The target is bacterial dihydrofolate reductase.

Target sequence: MKPKIAIIAAVAPGGIIGSENRMPWYIPRDLKNFRRITSGHPVIMGRKTFESLRSRALPNRKNIVITRDLNYKAFNCEVTHSLEEAIEISINTDRIFIIGGGQLYAAAIQLADEIYLTQIENQNHTGTLFDSFWGDTFFPEINELEWKIVHRGRPFVAASKILHSNLKKHTGLYLRYLKYVRTSKEKK

Starting minibinder sequence: MEEWILIFSYESKSGIVYLLFKNEDGTEFLFFRYDDNNPDLDDDELEEVRFATLEQALKYIKAIQ

The two are predicted to dock like this:
């Protein structure tokens, strides 16, 4: 039986997921949610995402790193060289998670069954915190003809650290959890 | 969406972060404590507590420092 392929991501206004190989934020509540959702399931990530986690495997999960570098070593991880290979070694589970980054999200959204999305908003709804100046890596467009929301959480404030030079160090950001499922099984 | 106002922010020398927010009308207070040094995805270090009054929040914060 094939596992469901799920994407999990935190996304700021404008689709921003990163800047200069880093997330522009640190949000402990979202890390807790991420752990809760992914624990016990294989996680698939690109090399840059792995390195942003300080090159440490996430505990209680099979960690799979995708890289074109044939000599890359990742302690306590499986190293693969394509998304297809990473999925093939993850088949003994009901669900696998794609955890980033941007190129991997763009490839994975074509074949994923589910999206777990943390929608991040700033405290005052201005959006200026996360405009194009603040990020260079983006989540792919979620096509409403192919995806529907099956869970829409209420927004809440979460303790946050902003990791960009002109912002306050510690503050609150508003988060909303969303879950999308693919609306139809389109044949290709 | 109701705006939350940061009242208090403190980071200890060991990197533990303490935050206190109030809602716009001052009827609810939201406290957070977490470890900022270790952005590891092990999440047992986040604490979130709600209070009805500032006095309750400050008493709690004083007791845990």
């Amino acid at each position: 039986m094939k596992p469901k392929i799920a994407i999990i991501a935190a996304v700021a206004p404008g689709g921003i997921i990163g800047s200069e190989n880093r997330m522009p934020w640190y949000i402990p509540r979202d890390l807790k949610n991420f752990r809760r959702i992914t624990s016990g399931h294989p996680v698939i990530m690109g090399r840059k995402t792995f390195e942003s986690l300080r090159s440490r495997a996430l505990p209680n999960r099979k960690n799979i790193v995708i890289t074109r570098d044939l000599n890359y070593k990742a302690f306590n991880c499986e190293v693969t060289h394509s998304l297809e290979e990473a999925i093939e070694i993850s088949i003994n589970t009901d669900r696998i998670f794609i955890i980033g980054g941007g190129q991997l999200y763009a490839a994975a959204i074509q074949l994923a069954d589910e999206i777990y999305l943390t929608q991040i908003e700033n405290q005052n709804h201005t959006g200026t915190l996360f405009d194009s100046f603040w990020g260079d890596t983006f989540f792919p467009e979620i096509n409403e003809l192919e995806w529907k929301i099956v869970h829409r959480g209420r927004p809440f404030v979460a303790a946050s650290k902003i990791l960009h030079s002109n912002l306050k160090k510690h503050t609150g950001l508003y988060l909303r959890y969303l879950k999308y499922v693919r609306t139809s099984k389109e044949k290709k | 969406m109701e705006e939350w106002i940061l009242i208090f922010s403190y980071e200890s020398k060991s990197g533990i972060v303490y935050l206190l927010f109030k809602n716009e009308d001052g009827t609810e207070f939201l406290f957070f404590r977490y470890d900022d040094n270790n952005p590891d995805l092990d999440d047992d270090e986040l604490e979130e507590v709600r209070f009805a009054t500032l006095e309750q929040a400050l008493k709690y914060i004083k007791a845990i420092q």

All structures and binding effects described here come from computation, with none measured.

## Mutant 1: F32W

The first substitution, F32W, enlarges a residue in the binder's third strand that rests against target V157 and A159. The mutant is predicted to bind worse, so the starting design remains the incumbent. No reliable binding arrangement emerges, and it is only a guess that the indole is too bulky here.

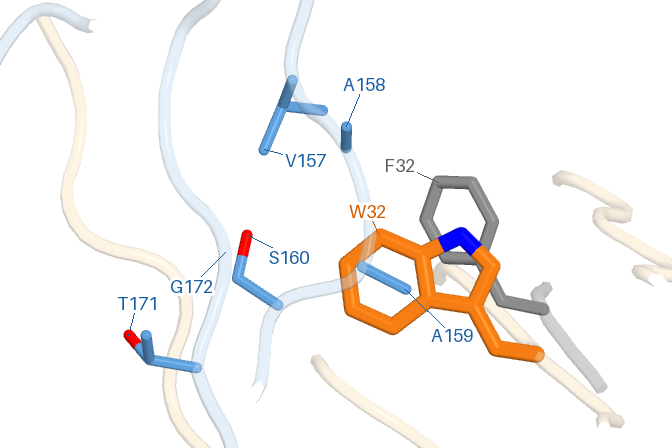
Binder F32W near target V157, A158 and A159, with the old side chain gray, the new one orange and target residues blue. These views use one predicted model apiece and draw its polar contacts as dashes; the description keeps to bonds found in a majority of the models.

## Mutant 2: P39L

P39L replaces a binder loop proline that touches target R54. Computed binding goes up sharply, making this mutant the incumbent. Leucine keeps R54 and also reaches target L53, while binder N37 and D40 gain backbone hydrogen bonds to target R54 and R35, respectively. The likely benefit is a new hydrophobic contact, perhaps helped by freeing the loop from proline's backbone constraint.

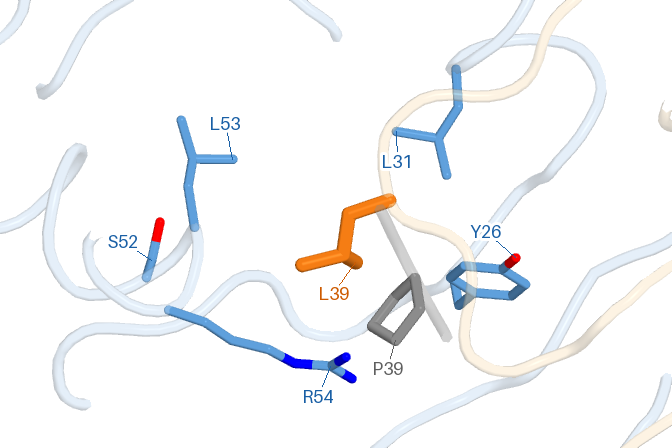
Binder P39L with target Y26, L31, L53 and R54.

## Mutant 3: D36E, L41P, L46V

Three binder loop residues change together in D36E, L41P and L46V. D36 forms a salt bridge with target K161, L41 lies against target P28, L31 and K32, and L46 covers target P28 and R29. The predicted effect is strongly negative. The complex cannot be modelled with confidence, and this mutant alone cannot tell us which substitution is responsible.

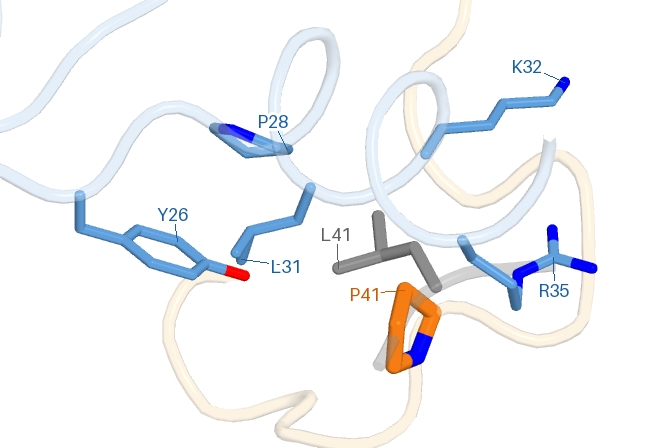
Binder L41P with target P28, L31, K32 and R35.

## Mutant 4: L30F

Binder L30, in the third strand, only grazes target V157, and L30F puts an aromatic ring in its place. This mutant is expected to be a much weaker binder. Its placement on the target is uncertain, so contacts offer no explanation.

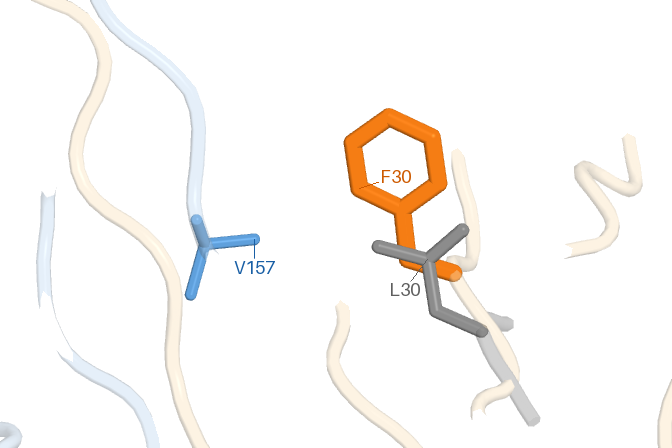
Binder L30F beside target V157.

## Mutant 5: D43E

D43E adds one methylene to a binder loop residue that both leans on target K32 and makes a backbone hydrogen bond with it. Computed binding falls steeply. The hydrogen bond survives, but neither E43 nor binder L41 packs against K32, and binder D40 loses its backbone bond to target R35. The longer side chain seems to unsettle this version of the loop despite having the same charge.

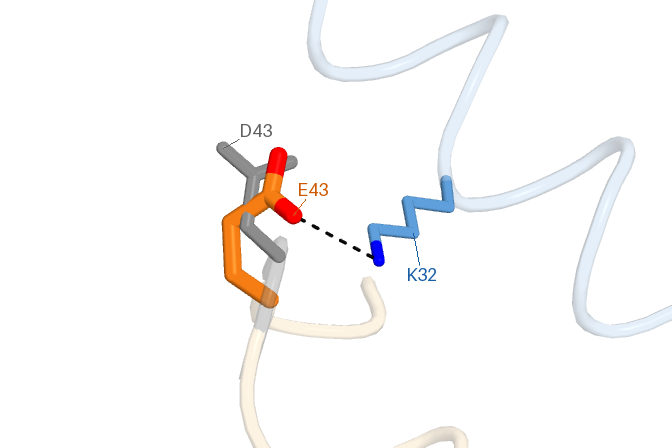
Binder D43E beside target K32.

## Mutant 6: D36E

Here D36E is tested alone, lengthening the binder acid that pairs with target K161. The substitution is computed to be unfavorable. Yet E36 keeps the salt bridge and adds contact with target Y26, and binder E11 now pairs with K161 too. These gains do not explain the result, a reminder that more contacts need not mean better predicted binding.

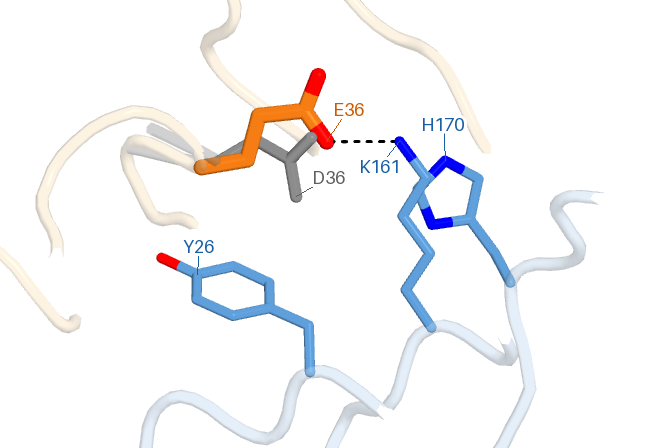
Binder D36E with target Y26, K161 and H170.

## Mutant 7: Y34F

Y34F removes the hydroxyl from a tyrosine in the binder's third strand that sits against target Y26 and P28. The mutant is predicted to bind far worse, and no trustworthy complex is obtained. Since the ring is retained, the hydroxyl probably matters. Y34 hydrogen-bonds to target H170 in the starting design, though not in the incumbent, so its exact role is unclear.

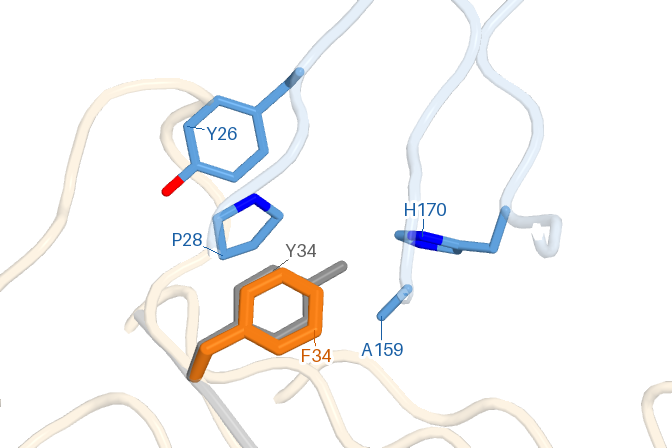
Binder Y34F, laid onto the earlier design's pose, with target Y26, P28, A159 and H170.

## Mutant 8: W4Q, N37Y, D42S

This mutant combines W4Q, N37Y and D42S. Binder W4, in the first strand, touches target V157 and hydrogen-bonds to target Y174 and, through backbone, Q123. Binder N37 has a backbone bond to target R54, and binder D42 forms a salt bridge with target R35. The predicted effect is negative and large, with no dependable structure to inspect. Losing a broad aromatic surface or a charge pair could be costly, but the effects cannot be separated.

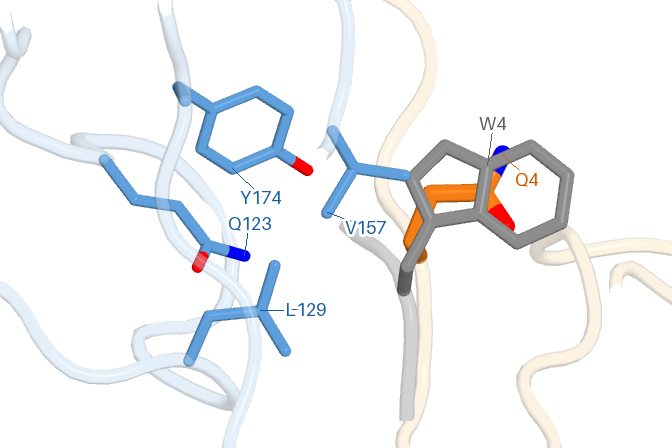
Binder W4Q with target Q123, V157 and Y174.

## Mutant 9: D35N

D35N neutralizes a residue in the binder's third strand whose link to the target is a backbone hydrogen bond with Y26. Computed binding goes down. That bond persists, but binder L41 loses its packing against target K32, as does binder D42 against target R35. The aspartate may help indirectly, by organizing the following loop or complementing the basic surface nearby.

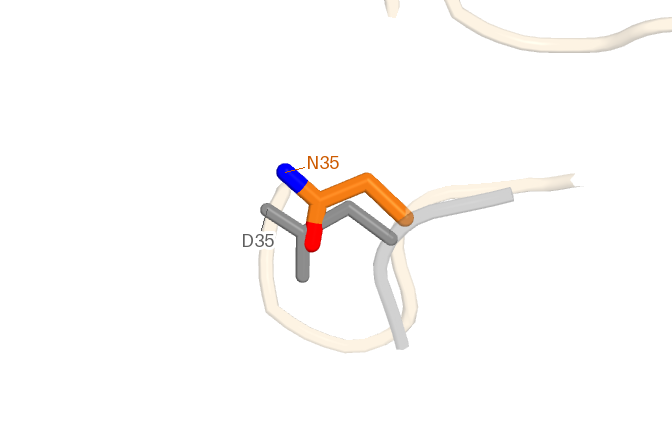
Binder D35N, with no target residue close enough to be drawn.

## Mutant 10: D36E, L41P, D43E

D36E, L41P and D43E now appear together. In the incumbent, binder D36 pairs with target K161, binder L41 contacts target P28, L31 and K32, and binder D43 packs and bonds with K32. The combination is predicted to bind better and becomes the incumbent, carrying all three forward alongside L39.

E36 keeps K161, which binder E11 also engages. P41 retains L31 and K32, while E43 only brushes K32. Both glutamate substitutions were computed to be unfavorable alone, so context evidently matters. Proline may set a loop shape that accommodates them, but L41P has not been isolated and cannot take the credit.

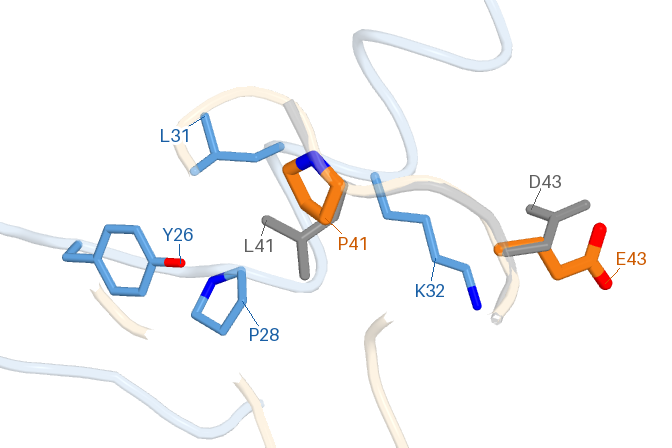
Binder L41P and D43E with target P28, L31 and K32.

## Mutant 11: W4L, S9Y, D35L

W4L, S9Y and D35L all fall in binder strands. W4 engages target Q123, V157 and Y174, S9 scarcely reaches target H170, and D35 has its backbone bond to target Y26. A much weaker binder is expected. L4 keeps only V157, and L35 preserves the backbone bond. Y9 packs and hydrogen-bonds with H170, but binder L6 and E11 lose that histidine, and E11 also loses K161. Stripped contacts at position 4 and crowding around H170 are both plausible causes.

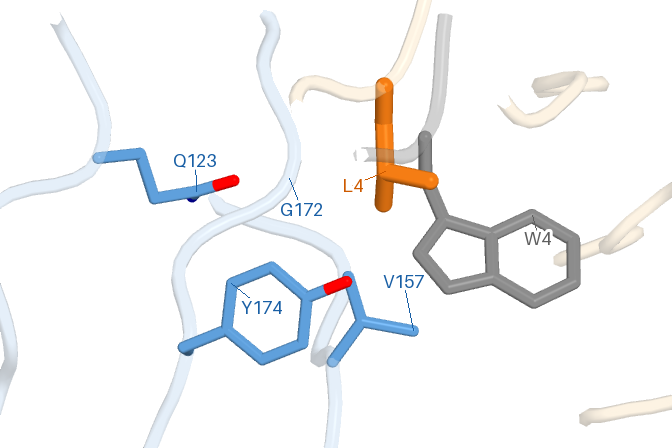
Binder W4L with target Q123, V157, G172 and Y174.

## Mutant 12: L46V

L46V shortens the binder loop leucine that spans target P28, R29 and K32. The change is computed to be highly unfavorable. Valine reaches only P28, suggesting that leucine's length is needed to meet the nonpolar stems of the arginine and lysine. This substitution may also have contributed to the result for mutant 3.

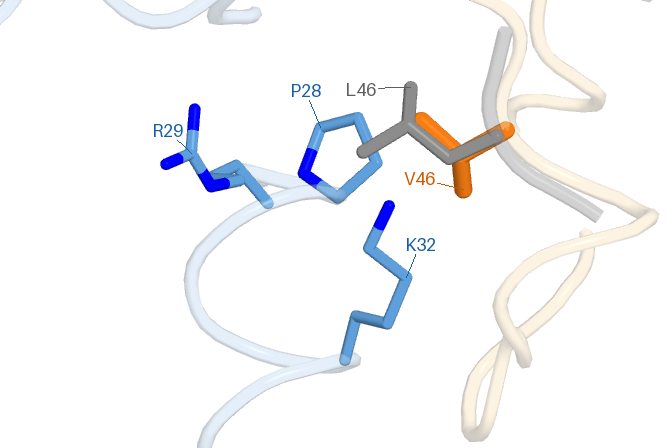
Binder L46V with target P28, R29 and K32.

## Mutant 13: L19F

In the binder's second strand, L19F replaces a leucine lying against target A159 and H170. Computed binding drops substantially. The ring keeps both partners and adds target T171, but binder F21 loses T171, binder L6 loses H170, and binder W4 loses its hydrogen bond to target Y174. The larger residue probably displaces neighbors in an already well-filled patch.

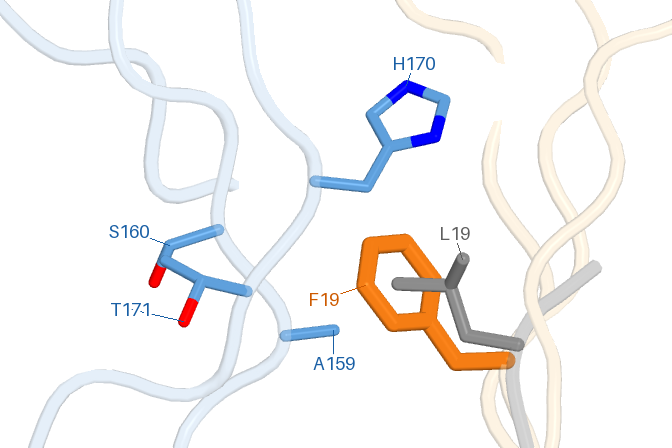
Binder L19F with target A159, H170 and T171.

## Mutant 14: L39Y

L39Y revisits the binder loop position where leucine contacts target L53 and R54. The predicted effect is strongly negative. Tyrosine keeps only R54, and the backbone bonds from binder N37, N38 and D40 to target R54, Y26 and R35 disappear. Like the original proline, tyrosine misses L53, which suggests that leucine's fit counts for more than size.

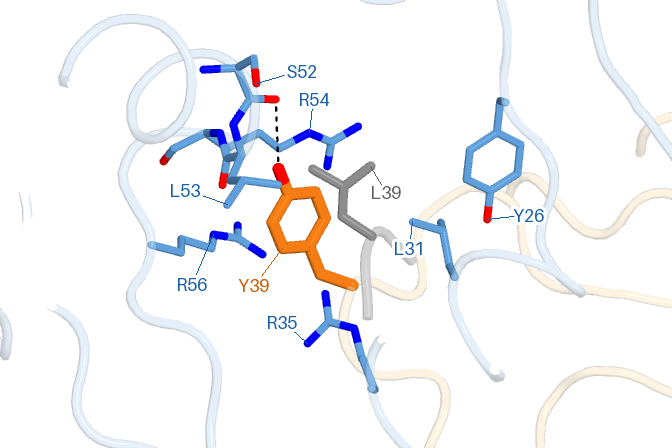
Binder L39Y with target Y26, R35, L53 and R54.

## Mutant 15: E43D

E43D restores the starting aspartate at a binder position that only lightly touches target K32. This mutant is predicted to bind much worse. D43 merely skims target R35, while binder L39 loses target L53 and binder N37 loses its bond to target R54. The preference seen in mutant 5 has reversed now that E36 and P41 are present, so position 43 appears to act through the shape of the whole loop.

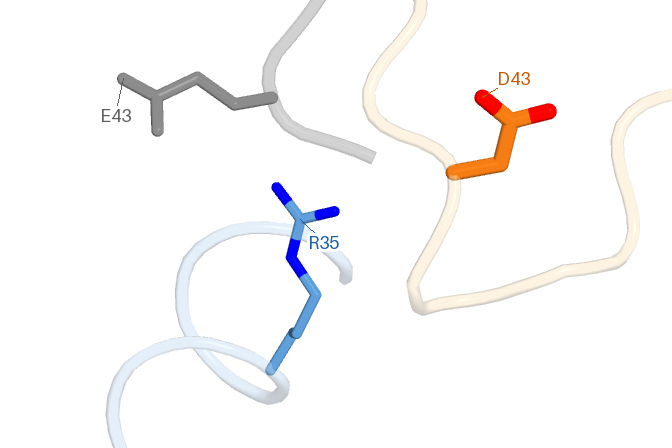
Binder E43D near target R35, with the old binder laid onto the new pose.

## Mutant 16: S9E

S9E places a longer, acidic side chain on the binder's first strand, where serine makes marginal contact with target H170. The predicted effect is positive, and this mutant takes over as the incumbent. E9 packs against H170 with no contacts lost elsewhere. A flexible glutamate can probably reach the histidine without the crowding suspected for tyrosine in mutant 11, although no new salt bridge appears.

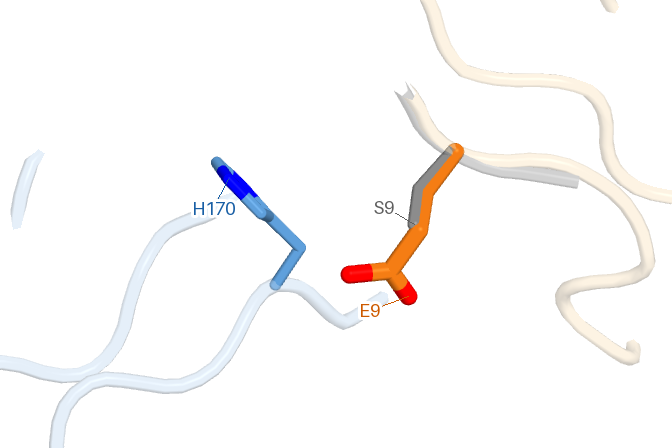
Binder S9E beside target H170.

## Mutant 17: L30F, N37Y, D42S

L30F, N37Y and D42S are applied together. Binder L30 is just within reach of target V157, binder N37 has a backbone bond to target R54, and binder D42 packs and pairs with target R35. Computed binding goes down by a wide margin. F30 now rests on V157 and Y37 keeps the backbone bond, but S42 gives up the salt bridge, and binder E11 loses target K161. Lost charge pairs are a plausible cause, though L30F alone was also computed to be unfavorable earlier.

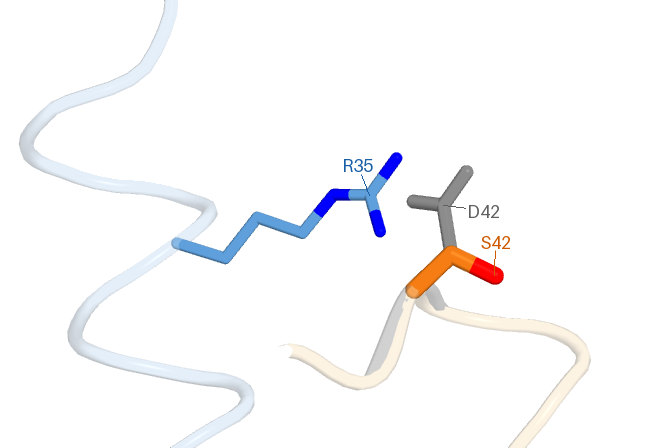
Binder D42S beside target R35.

## Mutant 18: E3L, F32Y, L46M

This mutant carries E3L, F32Y and L46M. Binder E3 lies against target Q123 and H125, binder F32 against target A158 and A159, and binder L46 against target P28, R29 and K32. The set is computed to be very unfavorable. Y32 keeps its partners and adds a hydrogen bond to the backbone of target V157, M46 keeps all three contacts, and L3 only grazes target H125, T126 and Y174. Position 3 shows the clearest loss, but no single substitution can be blamed.

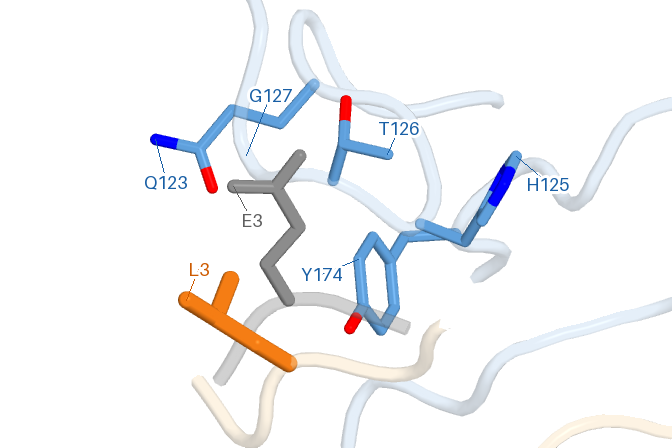
Binder E3L with target Q123, H125, T126 and Y174.

## What the predictions favor

The best design overall is mutant 16, which carries S9E, D36E, P39L, L41P and D43E. It is predicted to bind far better than the starting design, and its interface is modelled with confidence.

Final sequence: MEEWILIFEYESKSGIVYLLFKNEDGTEFLFFRYDENNLDPDEDELEEVRFATLEQALKYIKAIQ

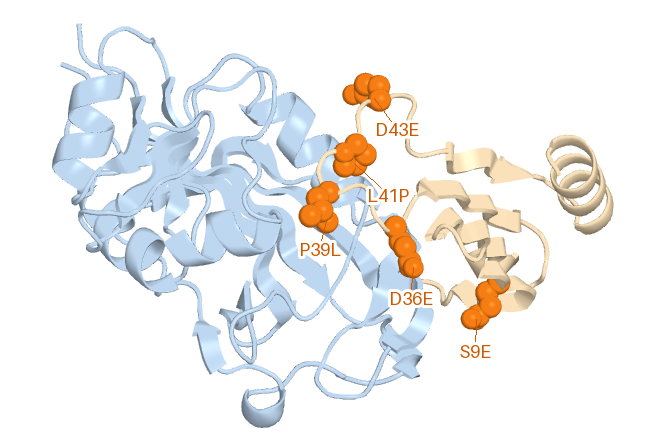
The whole final complex, with the target pale blue, the binder pale orange and side chains that differ from the start as orange spheres.

Against the target's strands, the predictions favor closely fitted nonpolar side chains: binder W4 at target V157 and Y174, L19 at A159 and H170, and F32 at A158 and A159. Binder Y34, beside target Y26 and P28, does better with its hydroxyl, and glutamate at binder position 9 suits target H170.

In the binder's long loop, leucine is favored at 39, reaching target L53, and at 46, spanning target P28, R29 and K32. Acids meet the surrounding positive charges in the final model: binder E11 and E36 pair with target K161, D40 with R35 and R61, D42 with R35, E43 with K32, and E48 with R29. Not all of these pairs were tested individually, and E36, P41 and E43 are best kept as a set.

The predictions argue against larger aromatics at binder positions 19, 30, 32 and 39, shortening L46, and neutralizing D35. Replacing W4 or D42 also looks risky, although both were changed only in combinations.